Engineer: The target is a YdhG-like domain-containing protein from Spirochaetota: MKVEIQHYISQFPENIQQKLLRIREILYEEVPDADEAIKYQLPTIIWHGNLIHYGAFKNHIGIYPSPNVLEQLKEEIKEYTTSKGAIQFNNVKELPEDLIRKIVIMRKIEKTEEINKSKV

The starting nanobody is: QVKLEESGGGLVQAGGSLRLSCAASGSTSSIFVMGWFRQAPGKEREFVADILLITGSTYYADSVKGRFTIYRDNYKNTVYLQMNSLKPEDTAVYYCNAVNQDDLKEYWGQGTQVTVSS

Modelled complex:
């Protein structure tokens, strides 16, 4: 784990730290060759550019896959608070780990398609 | 809409001090982090320091660690950068930065010039 990511996570209460660590674990399970950095002041998974940002806010944890991934999942995520490129997970509820894993898989597929288009 | 207003730049001798201020106004409820970047002539803009508004936690670039201190006004969307032991290599335009948590939109001030003479 890079020092800047460890520093970021360590600033939060233990229950939030465990959720951030679990999200990071899911990300690396699906993208094991990824790198990580701070981008937009958030932990970011790097895989052929910025793949996913994640972080903690006052009352929720946010994940930022892409507007397109969230649009494709709109029926599955309608119970969650969303913005154009972000989905929010309220701090008082358990993380929906299966949904998060699906988001990561779909974002990886989207990035792979972008790469294949650029190889022409 | 968020507006960032910097102040406190100027000319100072090496070893001197300056304090920069950045006031955020407008739709600021979704701003989660504020900080400072700088750009010297002919160089890329580089990170200096930031502060997470919910925790007050700070982070510094290695080049300024121990000399610069970022802090906030608890009652205002204002952050400060106390710059001590200034060096000629600290000469740059300093930009305030804020990030919106909903869409990761970045806001930038117009910049304030800091000039450190030897």
């Amino acid at each position: 784990m890079k020092v800047e990511i460890q520093h970021y996570i360590s600033q939060f209460p233990e229950n939030i730290q465990q959720k951030l660590l679990r999200i990071r674990e899911i990300l690396y399970e699906e993208v094991p060759d990824a790198d990580e950095a701070i981008k937009y002041q958030l932990p970011t998974i790097i895989w052929h550019g910025n793949l996913i940002h994640y972080g903690a806010f006052k009352n929720h944890i946010g994940i930022y896959p892409s507007p397109n991934v969230l649009e494709q999942l709109k029926e599955e995520i309608k119970e969650y608070t969303t913005s154009k490129g972000a989905i929010q997970f309220n701090n008082v509820k358990e993380l929906p780990e299966d949904l998060i894993r699906k988001i990561v898989i779909m974002r990886k597929i989207e990035k792979t398609e972008e790469i294949n288009k650029s190889k022409v | 809409q968020v507006k960032l207003e910097e102040s406190g730049g100027g000319l100072v001798q090496a070893g001197g001090s300056l304090r920069l201020s950045c006031a955020a106004s407008g739709s600021t409820s979704s701003i989660f982090v504020m900080g400072w970047f700088r750009q010297a002539p002919g160089k890329e803009r580089e990170f200096v320091a930031d502060i997470l508004l919910i925790t007050g936690s700070t982070y510094y670039a290695d080049s300024v660690k121990g000399r610069f201190t970022i802090y906030r006004d608890n009652y205002k969307n204002t952050v400060y950068l106390q710059m001590n032991s200034l060096k000629p290599e600290d000469t740059a335009v300093y930009y305030c930065n804020a990030v919106n948590q909903d869409d990761l939109k970045e806001y930038w001030g117009q910049g304030t010039q800091v000039t450190v003479s030897s």

How does it sit?

Analyst: Structures and binding outcomes here are all computed, not measured. Numbering runs sequentially along each chain, without an antibody scheme. In the binder's CDR3, L104 nestles among target Y40, L42, H53 and Y64, E106 meets Y40, and Q101 lies against F57. Binder Q101 and D102 make backbone hydrogen bonds to target Y64 and S83, respectively. In CDR1, F32 touches target Q41, L42 and F57, and V33 meets Q41. In CDR2, I54 rests against target F57 and K58, while T55, S57 and Y59 reach target F12, Q11 and H7, respectively.

Engineer: Taking that as the parent, what does I54->A + D102->G do?

Analyst: It is predicted to weaken binding greatly. Alanine shortens the side chain that meets target F57 and K58, while glycine may loosen the backbone that bonds to S83. No reliable pose emerges, and neither mutation can be blamed alone.

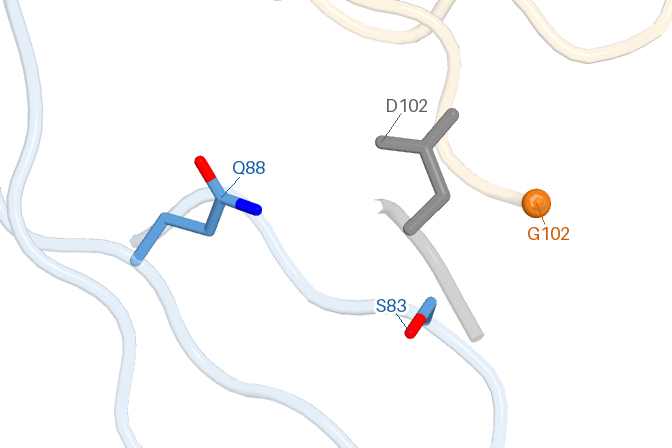
Binder D102->G beside target S83 and Q88, with the old side chain gray, the new orange and target residues blue. The close-ups each come from a single predicted structure, whose polar contacts are dashed; the text goes by what most predictions agree on, which may be fewer bonds.

Engineer: What about Q101->V?

Analyst: Predicted binding weakens sharply. Glutamine lies against target F57 and bonds through its backbone to Y64. Valine is shorter and branches near the backbone, which could disturb both contacts, though its placement is uncertain.

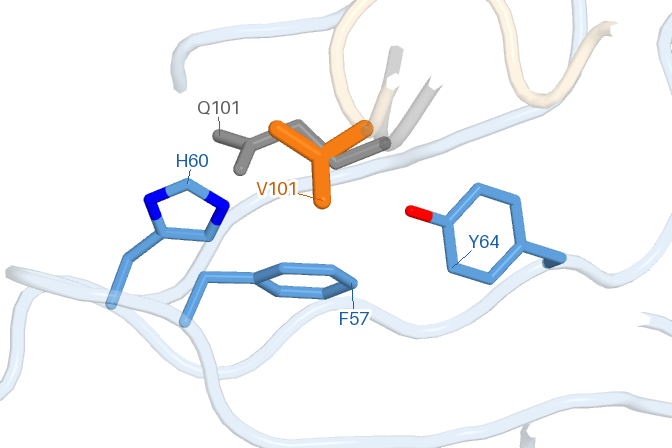
Q101->V laid onto the parent's pose, near target F57, H60 and Y64.

Engineer: And D102->E?

Analyst: Binding is predicted to stay about the same, so the parent stays. Glutamate keeps the charge and the hydrogen bond to target S83. Because that bond uses the backbone, a slightly longer side chain plausibly matters little.

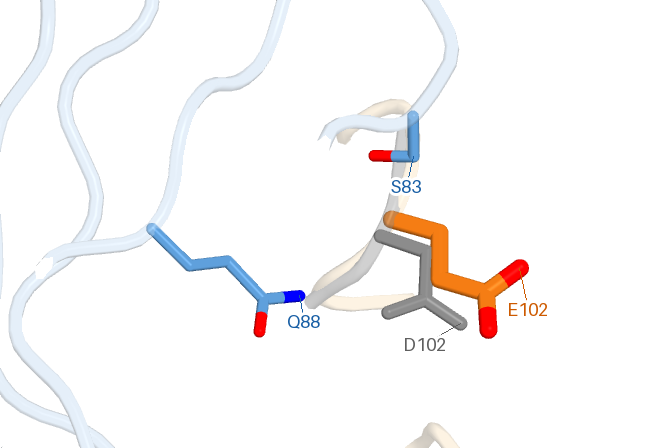
D102->E beside target S83 and Q88.

Engineer: How does F32->T + L52->Y fare?

Analyst: The pair is predicted to weaken binding severely. Threonine removes the ring that meets target Q41, L42 and F57, while tyrosine enlarges a residue that only grazes Q11 and F12. Losing the ring may be costly, but this trial yields no dependable pose and cannot separate the mutations.

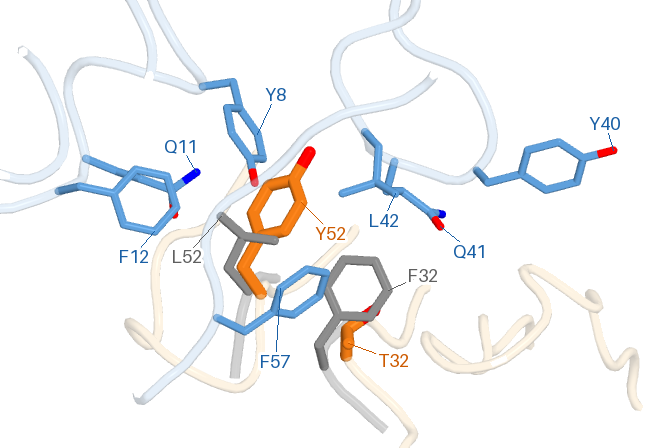
F32->T + L52->Y among target Y8, Q11, F12, Q41, L42 and F57.

Engineer: What happens with D102->Q + E106->V?

Analyst: Much weaker binding is predicted. Two CDR3 acids disappear, one bonded through its backbone to target S83 and one resting on Y40. Either the lost charge or valine's shorter reach could matter; the new contacts are unresolved.

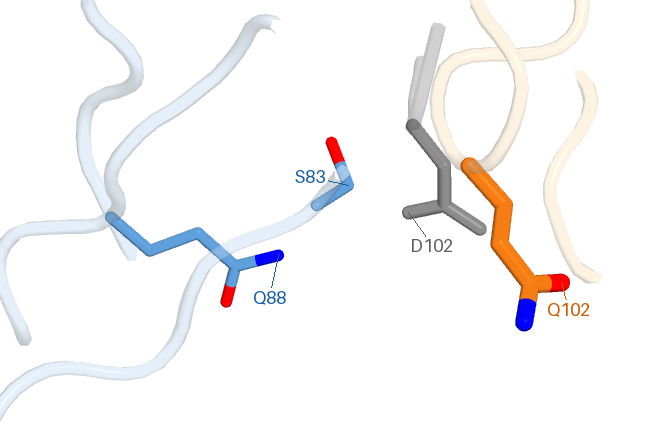
D102->Q laid onto the parent's pose, beside target S83 and Q88.

Engineer: And D50->Y + D103->S?

Analyst: This is predicted to weaken binding. Binder D50 only brushes target Q41, as D103 does S83, and the variant cannot be placed reliably. Such faint contacts don't explain the loss.

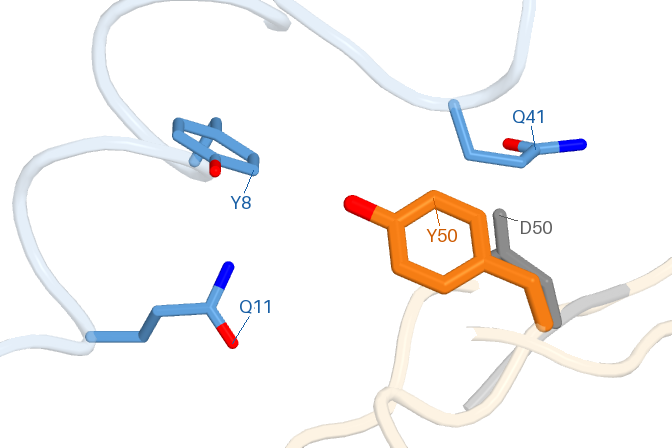
D50->Y near target Y8, Q11 and Q41.

Engineer: What does F32->I + D102->N give?

Analyst: A large weakening of predicted binding. Isoleucine stays hydrophobic but cannot offer a flat ring to target L42 and F57, and asparagine removes the charge beside S83. Either might contribute, and the pose is too uncertain to say more.

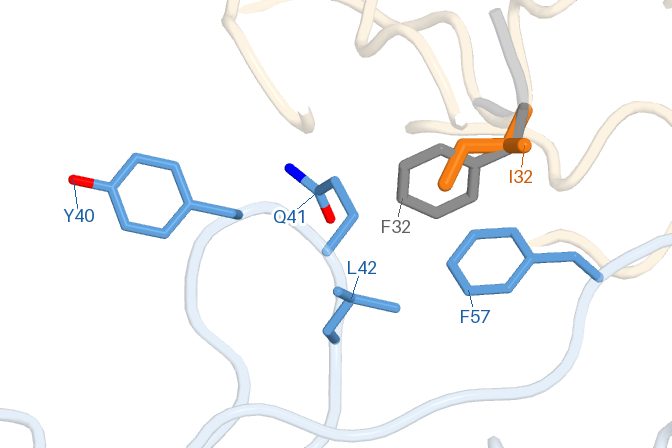
F32->I laid onto the parent's pose, near target Y40, Q41, L42 and F57.

Engineer: How about F32->I + L104->I?

Analyst: Binding is expected to weaken greatly. Besides removing the ring, this moves a side-chain branch within the pocket formed by target Y40, L42, H53 and Y64. No trustworthy pose results. Both positions remain hydrophobic, suggesting that shape matters for at least one.

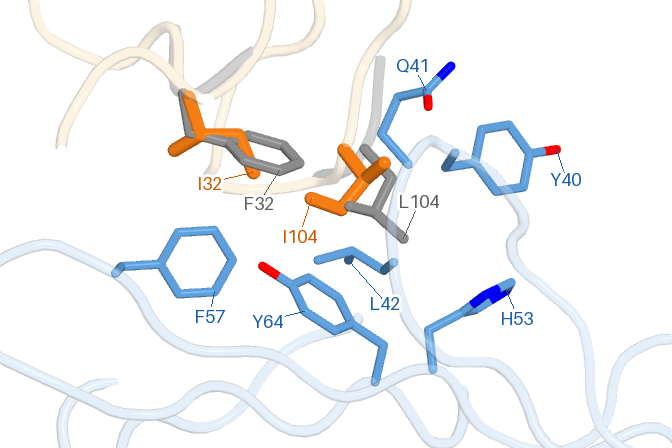
F32->I + L104->I laid onto the parent's pose, among target Y40, L42, H53, F57 and Y64.

Engineer: What comes of Y59->H + E106->I?

Analyst: Together they are predicted to weaken binding substantially. A smaller ring replaces the one against target H7, and a branched hydrocarbon replaces the glutamate on Y40. The new arrangement is unclear, as is each mutation's share.

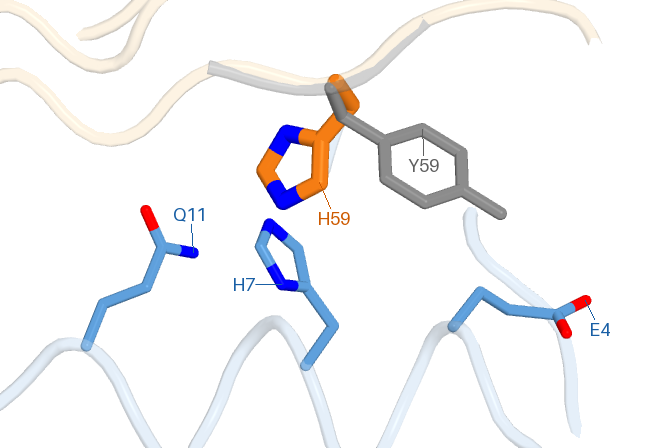
Y59->H laid onto the parent's pose, near target E4, H7 and Q11.

Engineer: And L104->N?

Analyst: That alone is predicted to weaken binding greatly. Leucine sits among target Y40, L42, H53 and Y64, a largely hydrophobic, aromatic pocket. Asparagine's position is unresolved, but burying its amide would probably mean giving up water without adequate replacement hydrogen bonds.

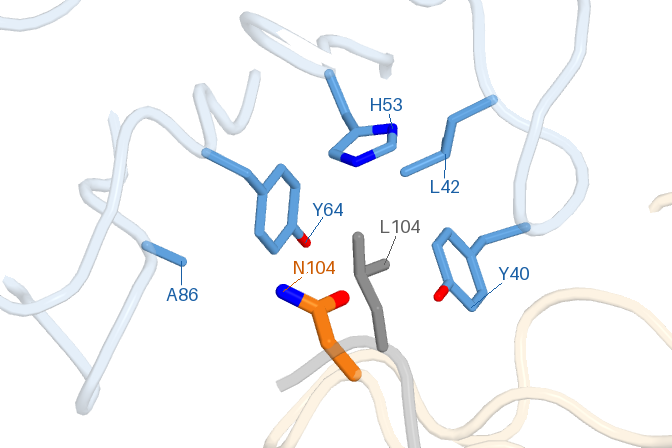
L104->N laid onto the parent's pose, among target Y40, L42, H53 and Y64.

Engineer: What does D50->E do?

Analyst: It weakens predicted binding. Aspartate scarcely reaches target Q41, and the glutamate variant has no clear pose, so contacts offer no explanation. Since the charge is preserved, the shorter side chain may simply fit better.

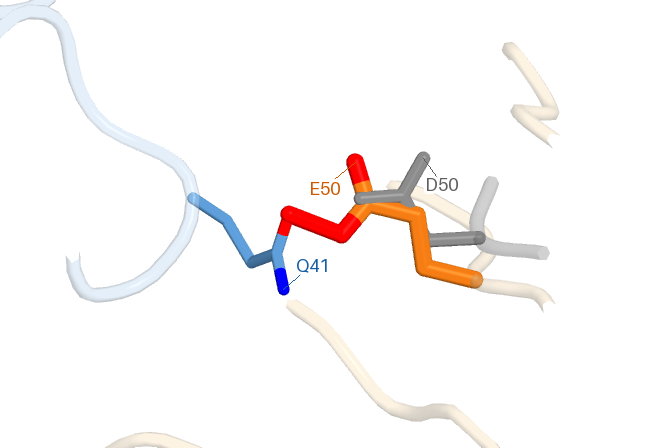
D50->E beside target Q41.

Engineer: How does Y59->T turn out?

Analyst: Predicted binding is essentially unchanged, and the parent is kept. Tyrosine leans on target H7, whereas threonine makes no lasting contact, so that interaction looks dispensable. This casts suspicion on E106->I in the earlier pair, although histidine and threonine need not behave alike.

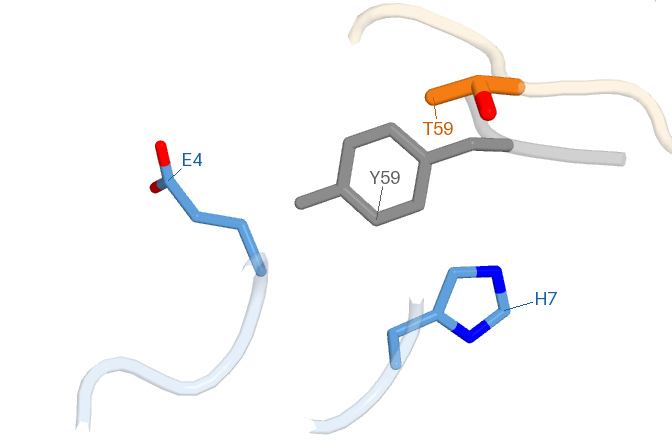
Y59->T near target E4 and H7.

Engineer: What about I54->D?

Analyst: It is predicted to strengthen binding, and this variant becomes the parent. Aspartate gives up isoleucine's contact with target F57 but stays against K58. A negative charge plausibly suits that lysine, though the modelled contact is packing rather than a salt bridge. Elsewhere, binder L52 settles against target Q11, and binder N97 gains a hydrogen bond to Q41.

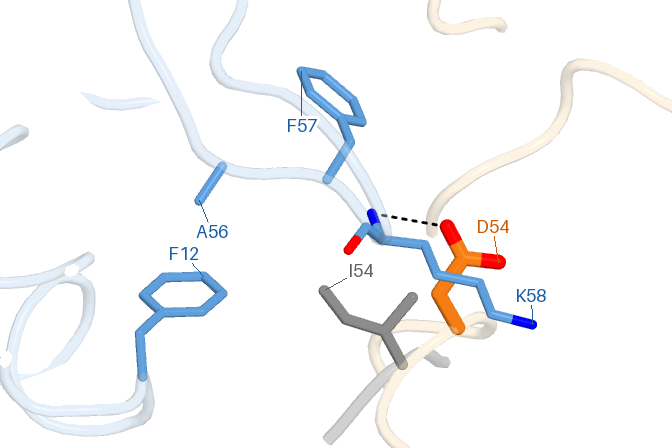
I54->D near target F12, F57 and K58.

Engineer: On that parent, what does F32->Y + L52->Y do?

Analyst: Binding is predicted to strengthen greatly, so both mutations join D54 in the parent. Binder Y32 retains the contacts with target L42 and F57 and adds a hydrogen bond to the Y40 backbone. Where binder L52 meets target Q11 and F12, Y52 lies against Y8, Q11 and Q41 and bonds to the Q41 backbone. Tyrosine's ring and hydroxyl seem suited to this mixed aromatic and polar surface.

Binder T55 also gains a hydrogen bond to target Q11 and packing against Q11 and F12. Meanwhile, binder N97 loses its bond to Q41, and binder V99 its contact with Y40.

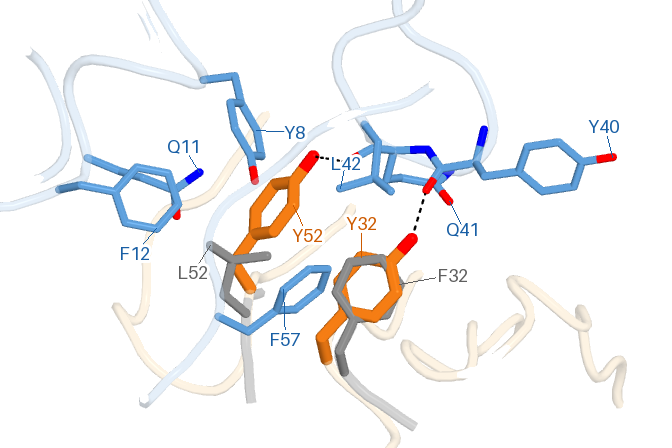
F32->Y + L52->Y among target Y8, Q11, F12, Y40, Q41, L42 and F57.

Engineer: What happens with Y32->F?

Analyst: Little changes in predicted binding, so the parent keeps Y32. Phenylalanine loses the bond to target Y40 but still meets L42 and F57. The hydroxyl therefore looks optional, and L52->Y appears to supply most of the preceding gain. That also points toward threonine as the problem in F32->T + L52->Y, although that trial has a different parent.

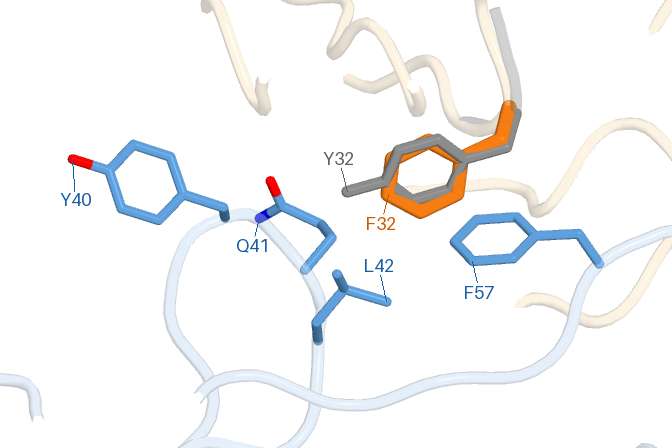
Y32->F beside target Y40, Q41, L42 and F57.

Engineer: And L104->E?

Analyst: A severe weakening of binding is predicted, with no credible pose. Glutamate would bring a charge into leucine's place among target Y40, L42, H53 and Y64. As with asparagine, the likely difficulty is burying a polar group there.

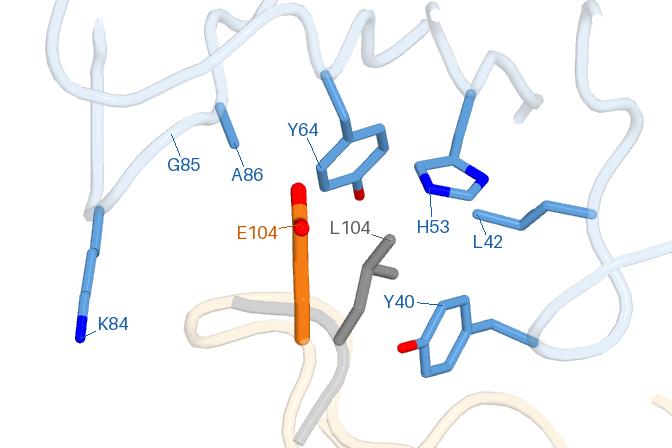
L104->E laid onto the parent's pose, among target Y40, L42, H53 and Y64.

Engineer: How does V33->E + T55->V fare?

Analyst: It is predicted to weaken binding greatly. Glutamate replaces a small hydrophobic contact on target Q41 with a longer, charged group. Valine resembles binder T55 in shape but lacks its hydroxyl, the likely partner for target Q11. Either could hurt, and the new contacts cannot be established.

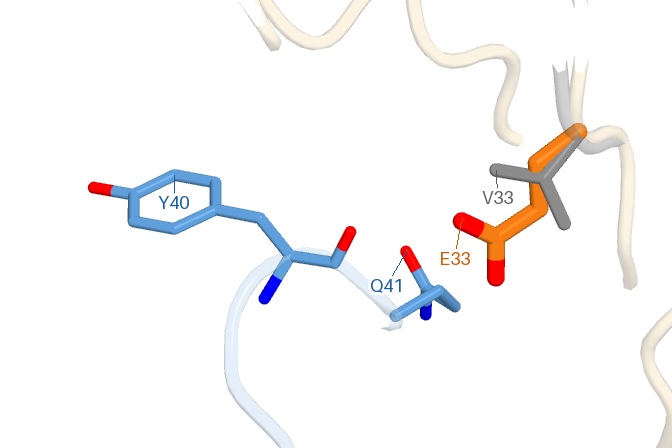
V33->E laid onto the parent's pose, beside target Y40 and Q41.

Engineer: Which design is best overall?

Analyst: The one carrying F32->Y + L52->Y + I54->D, which has a confidently modelled interface and is predicted to bind far more strongly than the start: QVKLEESGGGLVQAGGSLRLSCAASGSTSSIYVMGWFRQAPGKEREFVADIYLDTGSTYYADSVKGRFTIYRDNYKNTVYLQMNSLKPEDTAVYYCNAVNQDDLKEYWGQGTQVTVSS

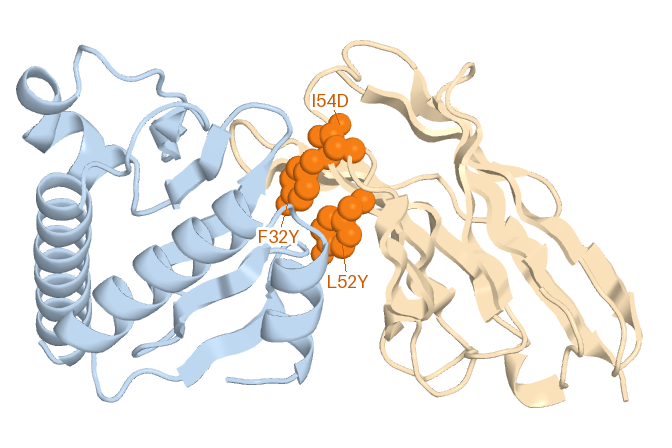
The whole final complex, with the target pale blue, the binder pale orange and side chains that differ from the start as orange spheres.

Engineer: What does this target want from a binder?

Analyst: The predictions favor leucine at binder position 104, in the pocket of target Y40, L42, H53 and Y64, and glutamine at 101 against target F57. They favor an aromatic ring at 32, either phenylalanine or tyrosine, over target L42 and F57. In CDR2, they favor tyrosine at 52, reaching the backbone of target Q41, and aspartate at 54 beside target K58. Binder position 59 tolerates threonine, and 102 accepts either acid.

They argue against polar or charged replacements at 104, valine at 101 and lengthening D50 to glutamate. Keeping binder V33, T55, E106 and the charge at 102 also looks prudent, though that evidence comes only from paired mutations.